# Minibinder design against a Deefgea cupin domain-containing protein

Target sequence: MNAIRVLGQITIPESLKRNLGEIRQTRSSAFAAKGVIEVHYYPQGNPNLPTGDAWQLDAEKTAFGIALLNRLGLAPEYMHDANLMGYAQLDPHTDIGFLVQDEPVAFLHVVLQGEGVLRMTGASNPLEQATAVSEGMVFILNPEIEHAFGDCSDILFSISMVVPRAKMAGLTLV

Starting binder sequence: SKKEYIYPGPGFIIIITLDRNDKGTIVEIKIDIIIGNKITTIIKNVNTDDDDKTELKKILKALL

Computed backbone of the complex, before any changes:
Amino acid sequence: MNAIRVLGQITIPESLKRNLGEIRQTRSSAFAAKGVIEVHYYPQGNPNLPTGDAWQLDAEKTAFGIALLNRLGLAPEYMHDANLMGYAQLDPHTDIGFLVQDEPVAFLHVVLQGEGVLRMTGASNPLEQATAVSEGMVFILNPEIEHAFGDCSDILFSISMVVPRAKMAGLTLV
Amino acid sequence: SKKEYIYPGPGFIIIITLDRNDKGTIVEIKIDIIIGNKITTIIKNVNTDDDDKTELKKILKALL
Repeated sequence: MNAIRVLGQITIPESLKRNLGEIRQTRSSAFAAKGVIEVHYYPQGNPNLPTGDAWQLDAEKTAFGIALLNRLGLAPEYMHDANLMGYAQLDPHTDIGFLVQDEPVAFLHVVLQGEGVLRMTGASNPLEQATAVSEGMVFILNPEIEHAFGDCSDILFSISMVVPRAKMAGLTLV
Repeated sequence: SKKEYIYPGPGFIIIITLDRNDKGTIVEIKIDIIIGNKITTIIKNVNTDDDDKTELKKILKALL
């Protein structure tokens, strides 16, 4: 099974980028300290953790994500768990969302702005160990394989969606 | 040796670092919780031979 698949490249409307700077600014201290930021698509949060203004993507990004899911033959409901992610640097790590989910997942990404390198550091296939990513790229990764984001421009913004891992091999962007 | 795990949840990011000694025992757990622009860090000294998945489940169950 592939650690990563690049599905294609699409045009990102400039209107989707208008608020990205503001989103980064509201998280500037955490971003400076940790090299990552997150805005959740859906406003529901964990009642045991504080909530904030990070609960919701705007309607335009939501519609864009749903349209992308449709082109991939995926249910629009996967937008329900979507996040807007911003990366400068993430050291090698394994994502553990699978510990709270009933089935294995994959992370589907579309890059809204910026560029960087995704390194699937846990992949046995050397061709999967470094993938340059940039605006408009659509890719899907197995987050249980150790991976890192690096060599980013000022910030790499992407919409990240959680999809069943079993669908990863068959996805095509039409 | 240290291994890093991330859960990007709804409105938060949890980063968990498990530090194992040369015998394979987990001796330190670091938990960073990022909510908006705030970071909370919890460091626990421990002594367990559980595998990573078992410890991560315990941690997430306690936090979530």

The structures described here are computed models, and every effect on binding is a prediction rather than a measurement.

1. L60Q was predicted to weaken binding relative to the starting design. In the binder's helix, L60 had packed against target I96 and L99, whereas glutamine reached V100 instead, and binder K57 also lost its contact with L99. A polar amide was probably a poor replacement for leucine on this hydrophobic patch.

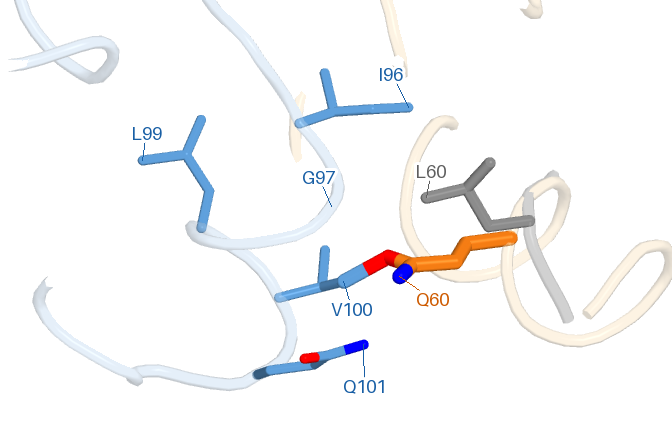
L60Q beside target I96, L99 and V100, with the old side chain in gray, the new one in orange and target residues in blue. Each close-up shows one of several predicted models, with close polar atoms joined by dashes; the text goes by what most predictions agree on, which may be fewer bonds.

2. E4K was expected to enhance affinity. On the binder's first strand, E4 had placed a negative charge close to target D91. Lysine formed a salt bridge there while keeping the packing on H93 and the backbone hydrogen bond to T94. Turning repulsion into attraction was the likely benefit, and this variant became the best design so far.

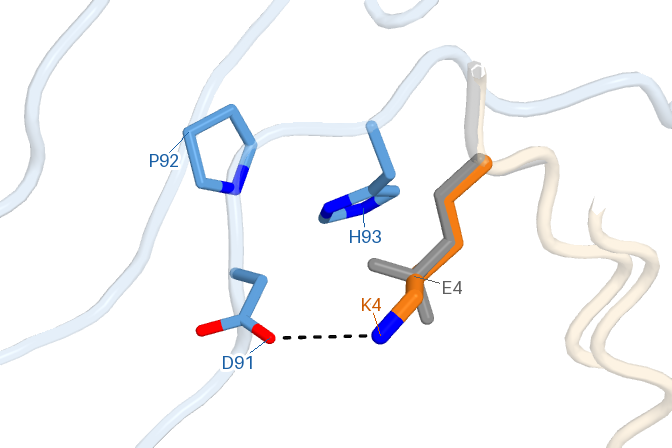
E4K with target D91, P92 and H93.

3. G11A+I34A was predicted to bind far worse than the E4K design. The binder's G11 loop lost a backbone hydrogen bond to target E38, and shortening binder I34 on the third strand removed its packing against target K34. Either a less accommodating loop or the missing hydrophobic bulk could have been responsible.

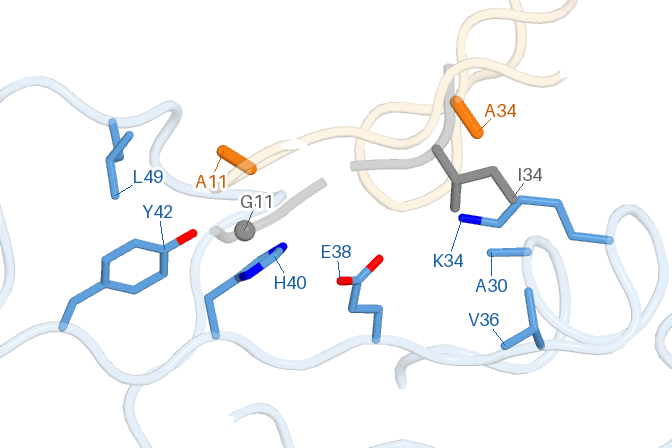
G11A+I34A with target K34, E38, H40 and Y42.

4. I6T+Y7W+I39V was expected to reduce affinity sharply, and the model could not place the binder reliably. Previously, I6 had rested on target L90 and H93, Y7 on I96, G97 and V100, and I39 on A30 and K34. Three packing positions changed at once, so none could be singled out.

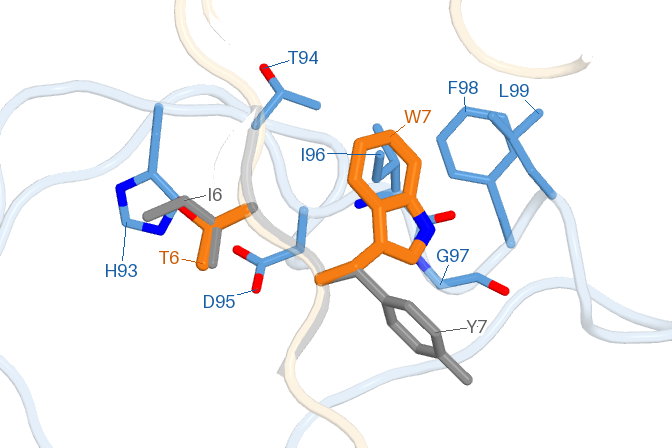
I6T and Y7W, overlaid on the earlier pose, with target H93, I96 and G97.

5. G11H+D32N was predicted to impair binding severely, leaving the binding mode uncertain. Histidine added bulk where glycine's backbone had bonded to target E38, and asparagine removed the charge behind binder D32's salt bridge with target K34. Both were plausible costs.

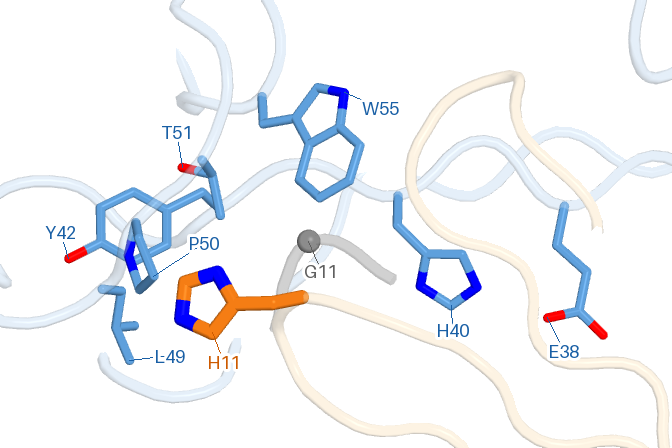
G11H with target E38, H40 and Y42.

6. With F12W alone, the binder was predicted to bind much worse. Tryptophan on the second strand packed against target L49, but the backbone hydrogen bonds from binder positions 11 and 12 to target E38 disappeared. The larger ring may have displaced the backbone.

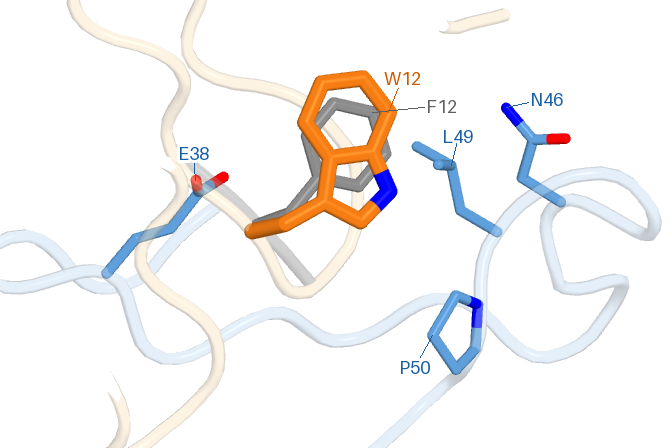
F12W with target E38 and L49.

7. I6Y+K53L+L64M was expected to reduce affinity greatly. Tyrosine kept the contacts of I6, including backbone pairing with target T94 and I96. Leucine at binder position 53 held target L99 but lost F98, and methionine lost a marginal contact with V100. Binder G11 also gave up its bond to target E38, but these changes did not identify a single cause.

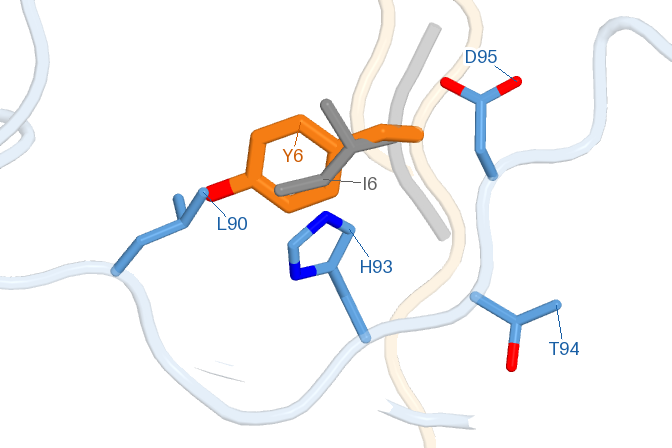
I6Y with target L90, H93 and T94.

8. For I6T+G11K+I13L, the prediction was much weaker binding. The smaller, polar threonine lost target L90, while leucine kept V36 but no longer packed on I37 or E38. New backbone hydrogen bonds, from K11 to target H40 and Y42 and from L13 to E38, apparently did not compensate.

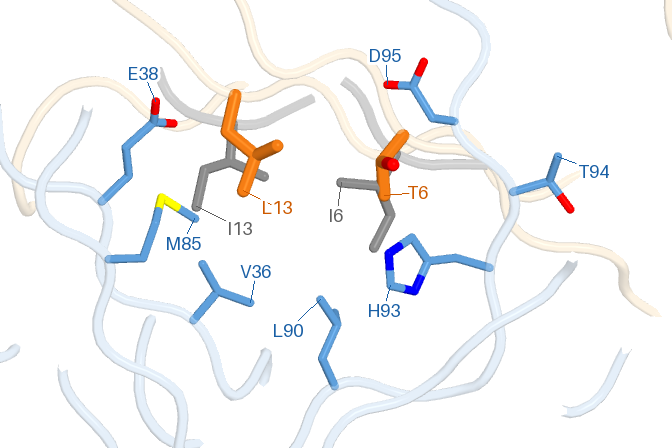
I6T and I13L with target V36, E38, L90 and H93.

9. I33Y+I35V+K57E was predicted to bind far worse, with no dependable placement on the target. Binder I35 had touched target P50 and K57 had lain against L99, while I33 had made no consistent contact. Lost packing or a disturbed binder fold were both possible explanations.

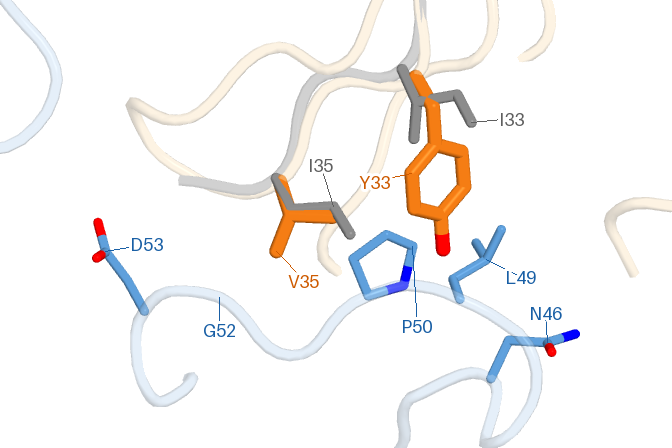
I33Y and I35V, overlaid on the earlier pose, with target L49 and P50.

10. F12Y was predicted to impair binding. Tyrosine retained the backbone hydrogen bond to target E38 and added packing on L49, although binder P8 lost its bond to target N83. Keeping the E38 bond may explain why it cost less than tryptophan, but the contacts did not clearly show why phenylalanine was preferred.

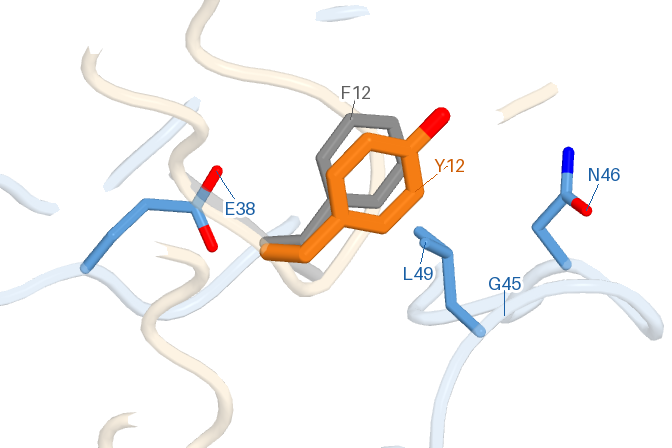
F12Y with target E38 and L49.

11. F12S+K53I+K57P was expected to lower affinity steeply and yielded no trustworthy complex. It removed the aromatic ring at binder position 12 and both lysines lying against target L99. Proline at position 57 may also have disrupted the binder's helix, since it cannot donate a backbone hydrogen bond.

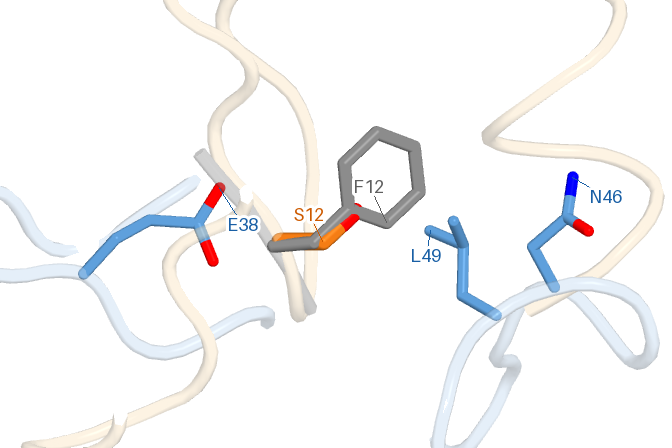
F12S, overlaid on the earlier pose, with target E38 and L49.

12. G36L+N37Q+K53A was predicted to weaken binding greatly, and its position on the target was unresolved. In a binder loop, N37 had hydrogen-bonded to the backbone of target S28, S29 and A30. A longer side chain, or leucine replacing the adjacent glycine, could have spoiled that fit. Alanine also removed most of the side chain that had touched target F98 and L99.

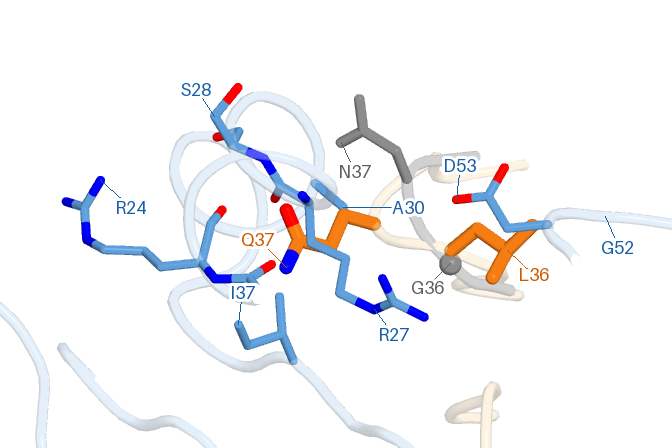
G36L and N37Q, overlaid on the earlier pose, with target R27, S28 and A30.

13. K53N was predicted to leave binding essentially unchanged. Asparagine kept target L99 but lost F98, and binder P8's bond to target N83 disappeared. Neither lost contact therefore seemed essential. The E4K design remained the best design so far.

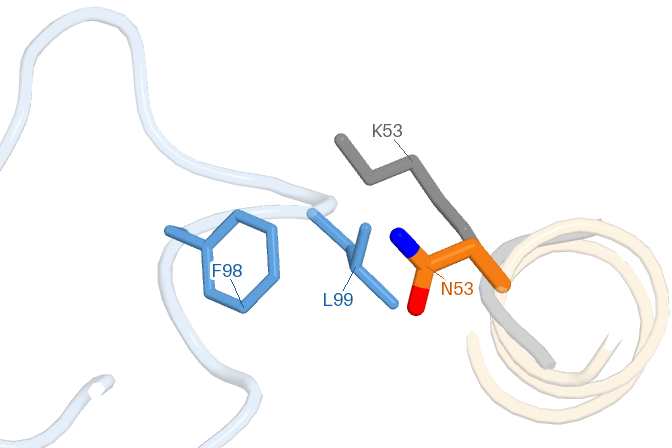
K53N with target F98 and L99.

14. P8F+N21D+K23D was predicted to improve binding. On the first strand, phenylalanine packed against target M85 and F107 as proline had, without the bond to N83. Its larger ring may have filled this hydrophobic site better. The aspartates made no steady target contact, but they shifted the binder's charge and could have contributed. All three substitutions were carried forward.

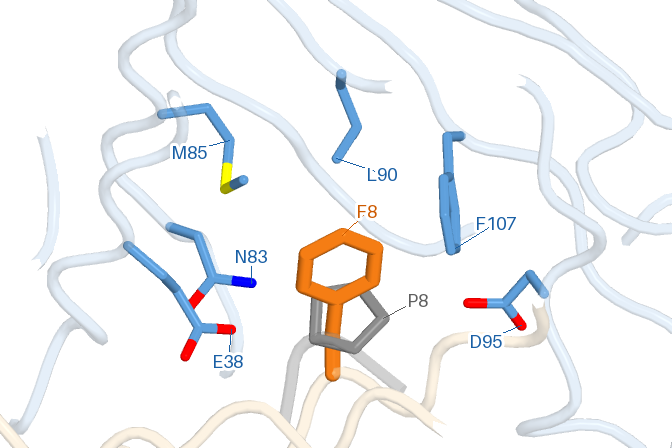
P8F with target N83, M85 and F107.

15. Y5M was expected to cause a large drop in affinity from that new design. Tyrosine had spanned target T94 and I96, whereas methionine touched only I96. The binder shifted, with I6 leaving target L90 and F8 leaving F107, suggesting that the ring helped seat the whole first strand.

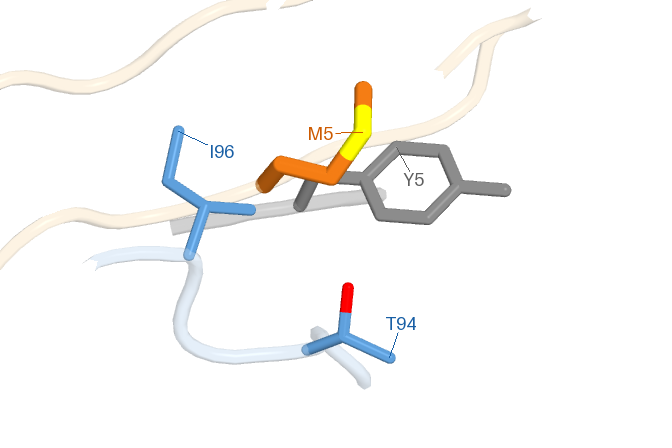
Y5M with target T94 and I96.

16. F8R+P10I+N37D was predicted to bind about as well as the best design so far. Arginine retained target M85 and F107 and gained a hydrogen bond to S160, while isoleucine kept H40 but lost Y42. Aspartate added a hydrogen bond to target S29. Gains and losses may have canceled, and the variant was not kept.

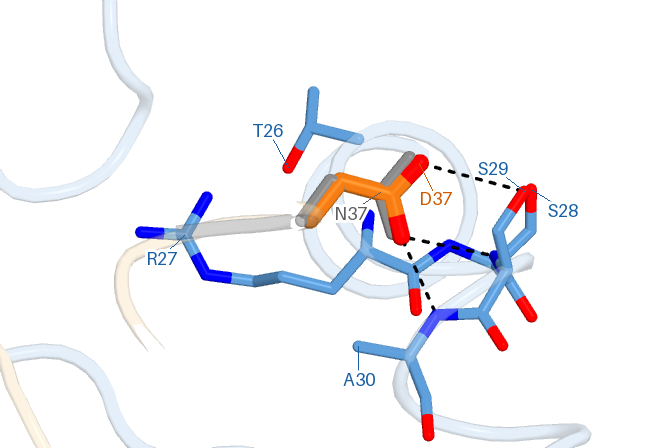
N37D with target T26 through A30, from the variant that also carried F8R+P10I.

17. Y7L+N37D was predicted to strengthen binding and became the best design so far. Leucine kept target I96 but gave up G97 and V100. Aspartate preserved the bonds to the backbone of target S28, S29 and A30 and again added one to S29. A carboxylate suits the exposed backbone NH groups near the start of a helix, which may explain the gain, although neither substitution was tested alone.

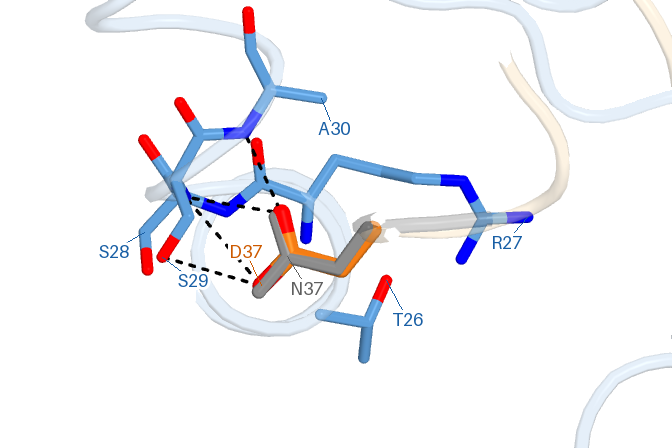
N37D with target T26 through A30, from the variant that also carried Y7L.

18. K4R was expected to have little effect on affinity. Arginine reproduced lysine's salt bridge with target D91 and its contacts with H93 and T94, suggesting that the positive charge mattered more than the side chain's shape. Lysine was retained.

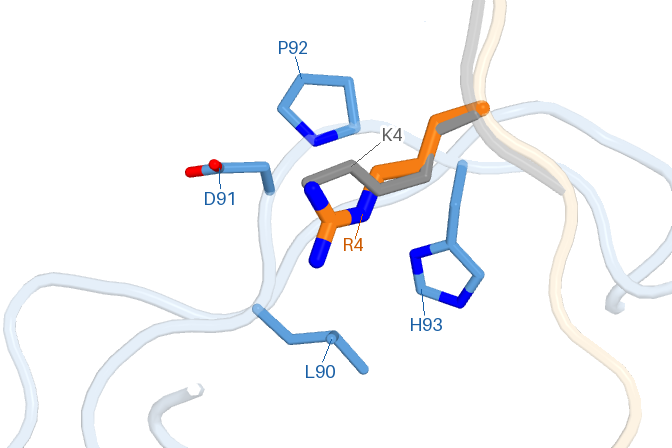
K4R with target D91 and H93.

19. D37P was predicted to bind worse. Proline only grazed target T26, R27 and A30 and lost the hydrogen bonds to S28, S29 and A30. This supported a role for a hydrogen-bond acceptor at binder position 37, and aspartate stayed.

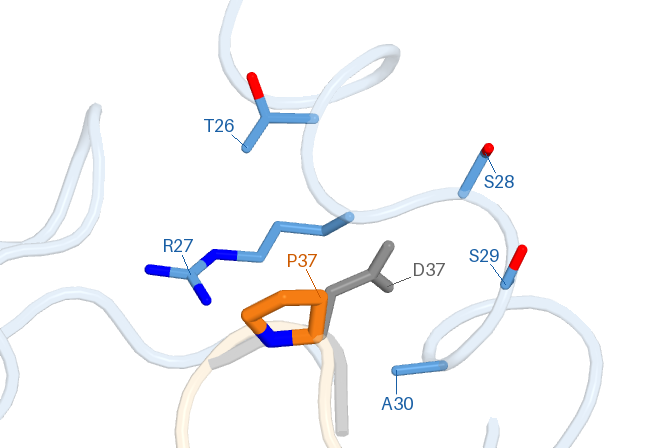
D37P with target T26 through A30.

The best design overall came from variant 17 and carried E4K+Y7L+P8F+N21D+K23D+N37D. It was predicted to bind far better than the starting design, with a confidently modeled interface.

Final binder sequence: SKKKYILFGPGFIIIITLDRDDDGTIVEIKIDIIIGDKITTIIKNVNTDDDDKTELKKILKALL

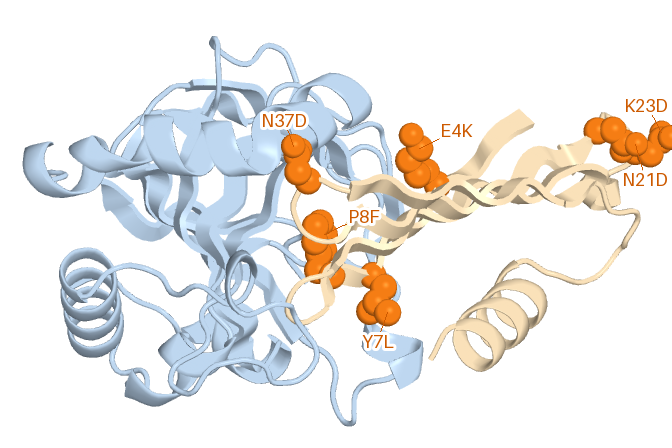
The final complex, with the target in pale blue, the binder in pale orange and side chains that differ from the start as orange spheres.

The predictions favored a binder whose first strand paired with the backbone of target T94 and I96. Along it, they favored lysine or arginine at position 4 opposite target D91, and tyrosine at position 5 across T94 and I96. The best design also placed hydrophobic I6 on target L90 and H93, L7 on I96, and F8 on M85 and F107, although these choices were never tested singly.

Elsewhere, the models favored leucine at binder position 60 against target I96 and L99, and a short hydrogen-bond acceptor at position 37 facing S28 to A30, with aspartate in the best design. Binder I13 covered target V36 and E38, while D32, I34 and I39 surrounded target K34 with a complementary charge and hydrophobic packing. Binder position 53 tolerated asparagine.

The predictions argued against a negative charge beside target D91, methionine at binder position 5, tyrosine or tryptophan in place of F12, proline at 37 and glutamine at 60. Every variant that replaced binder G11 or I6 was also predicted to bind far worse, though always alongside other substitutions, so keeping both was the cautious choice.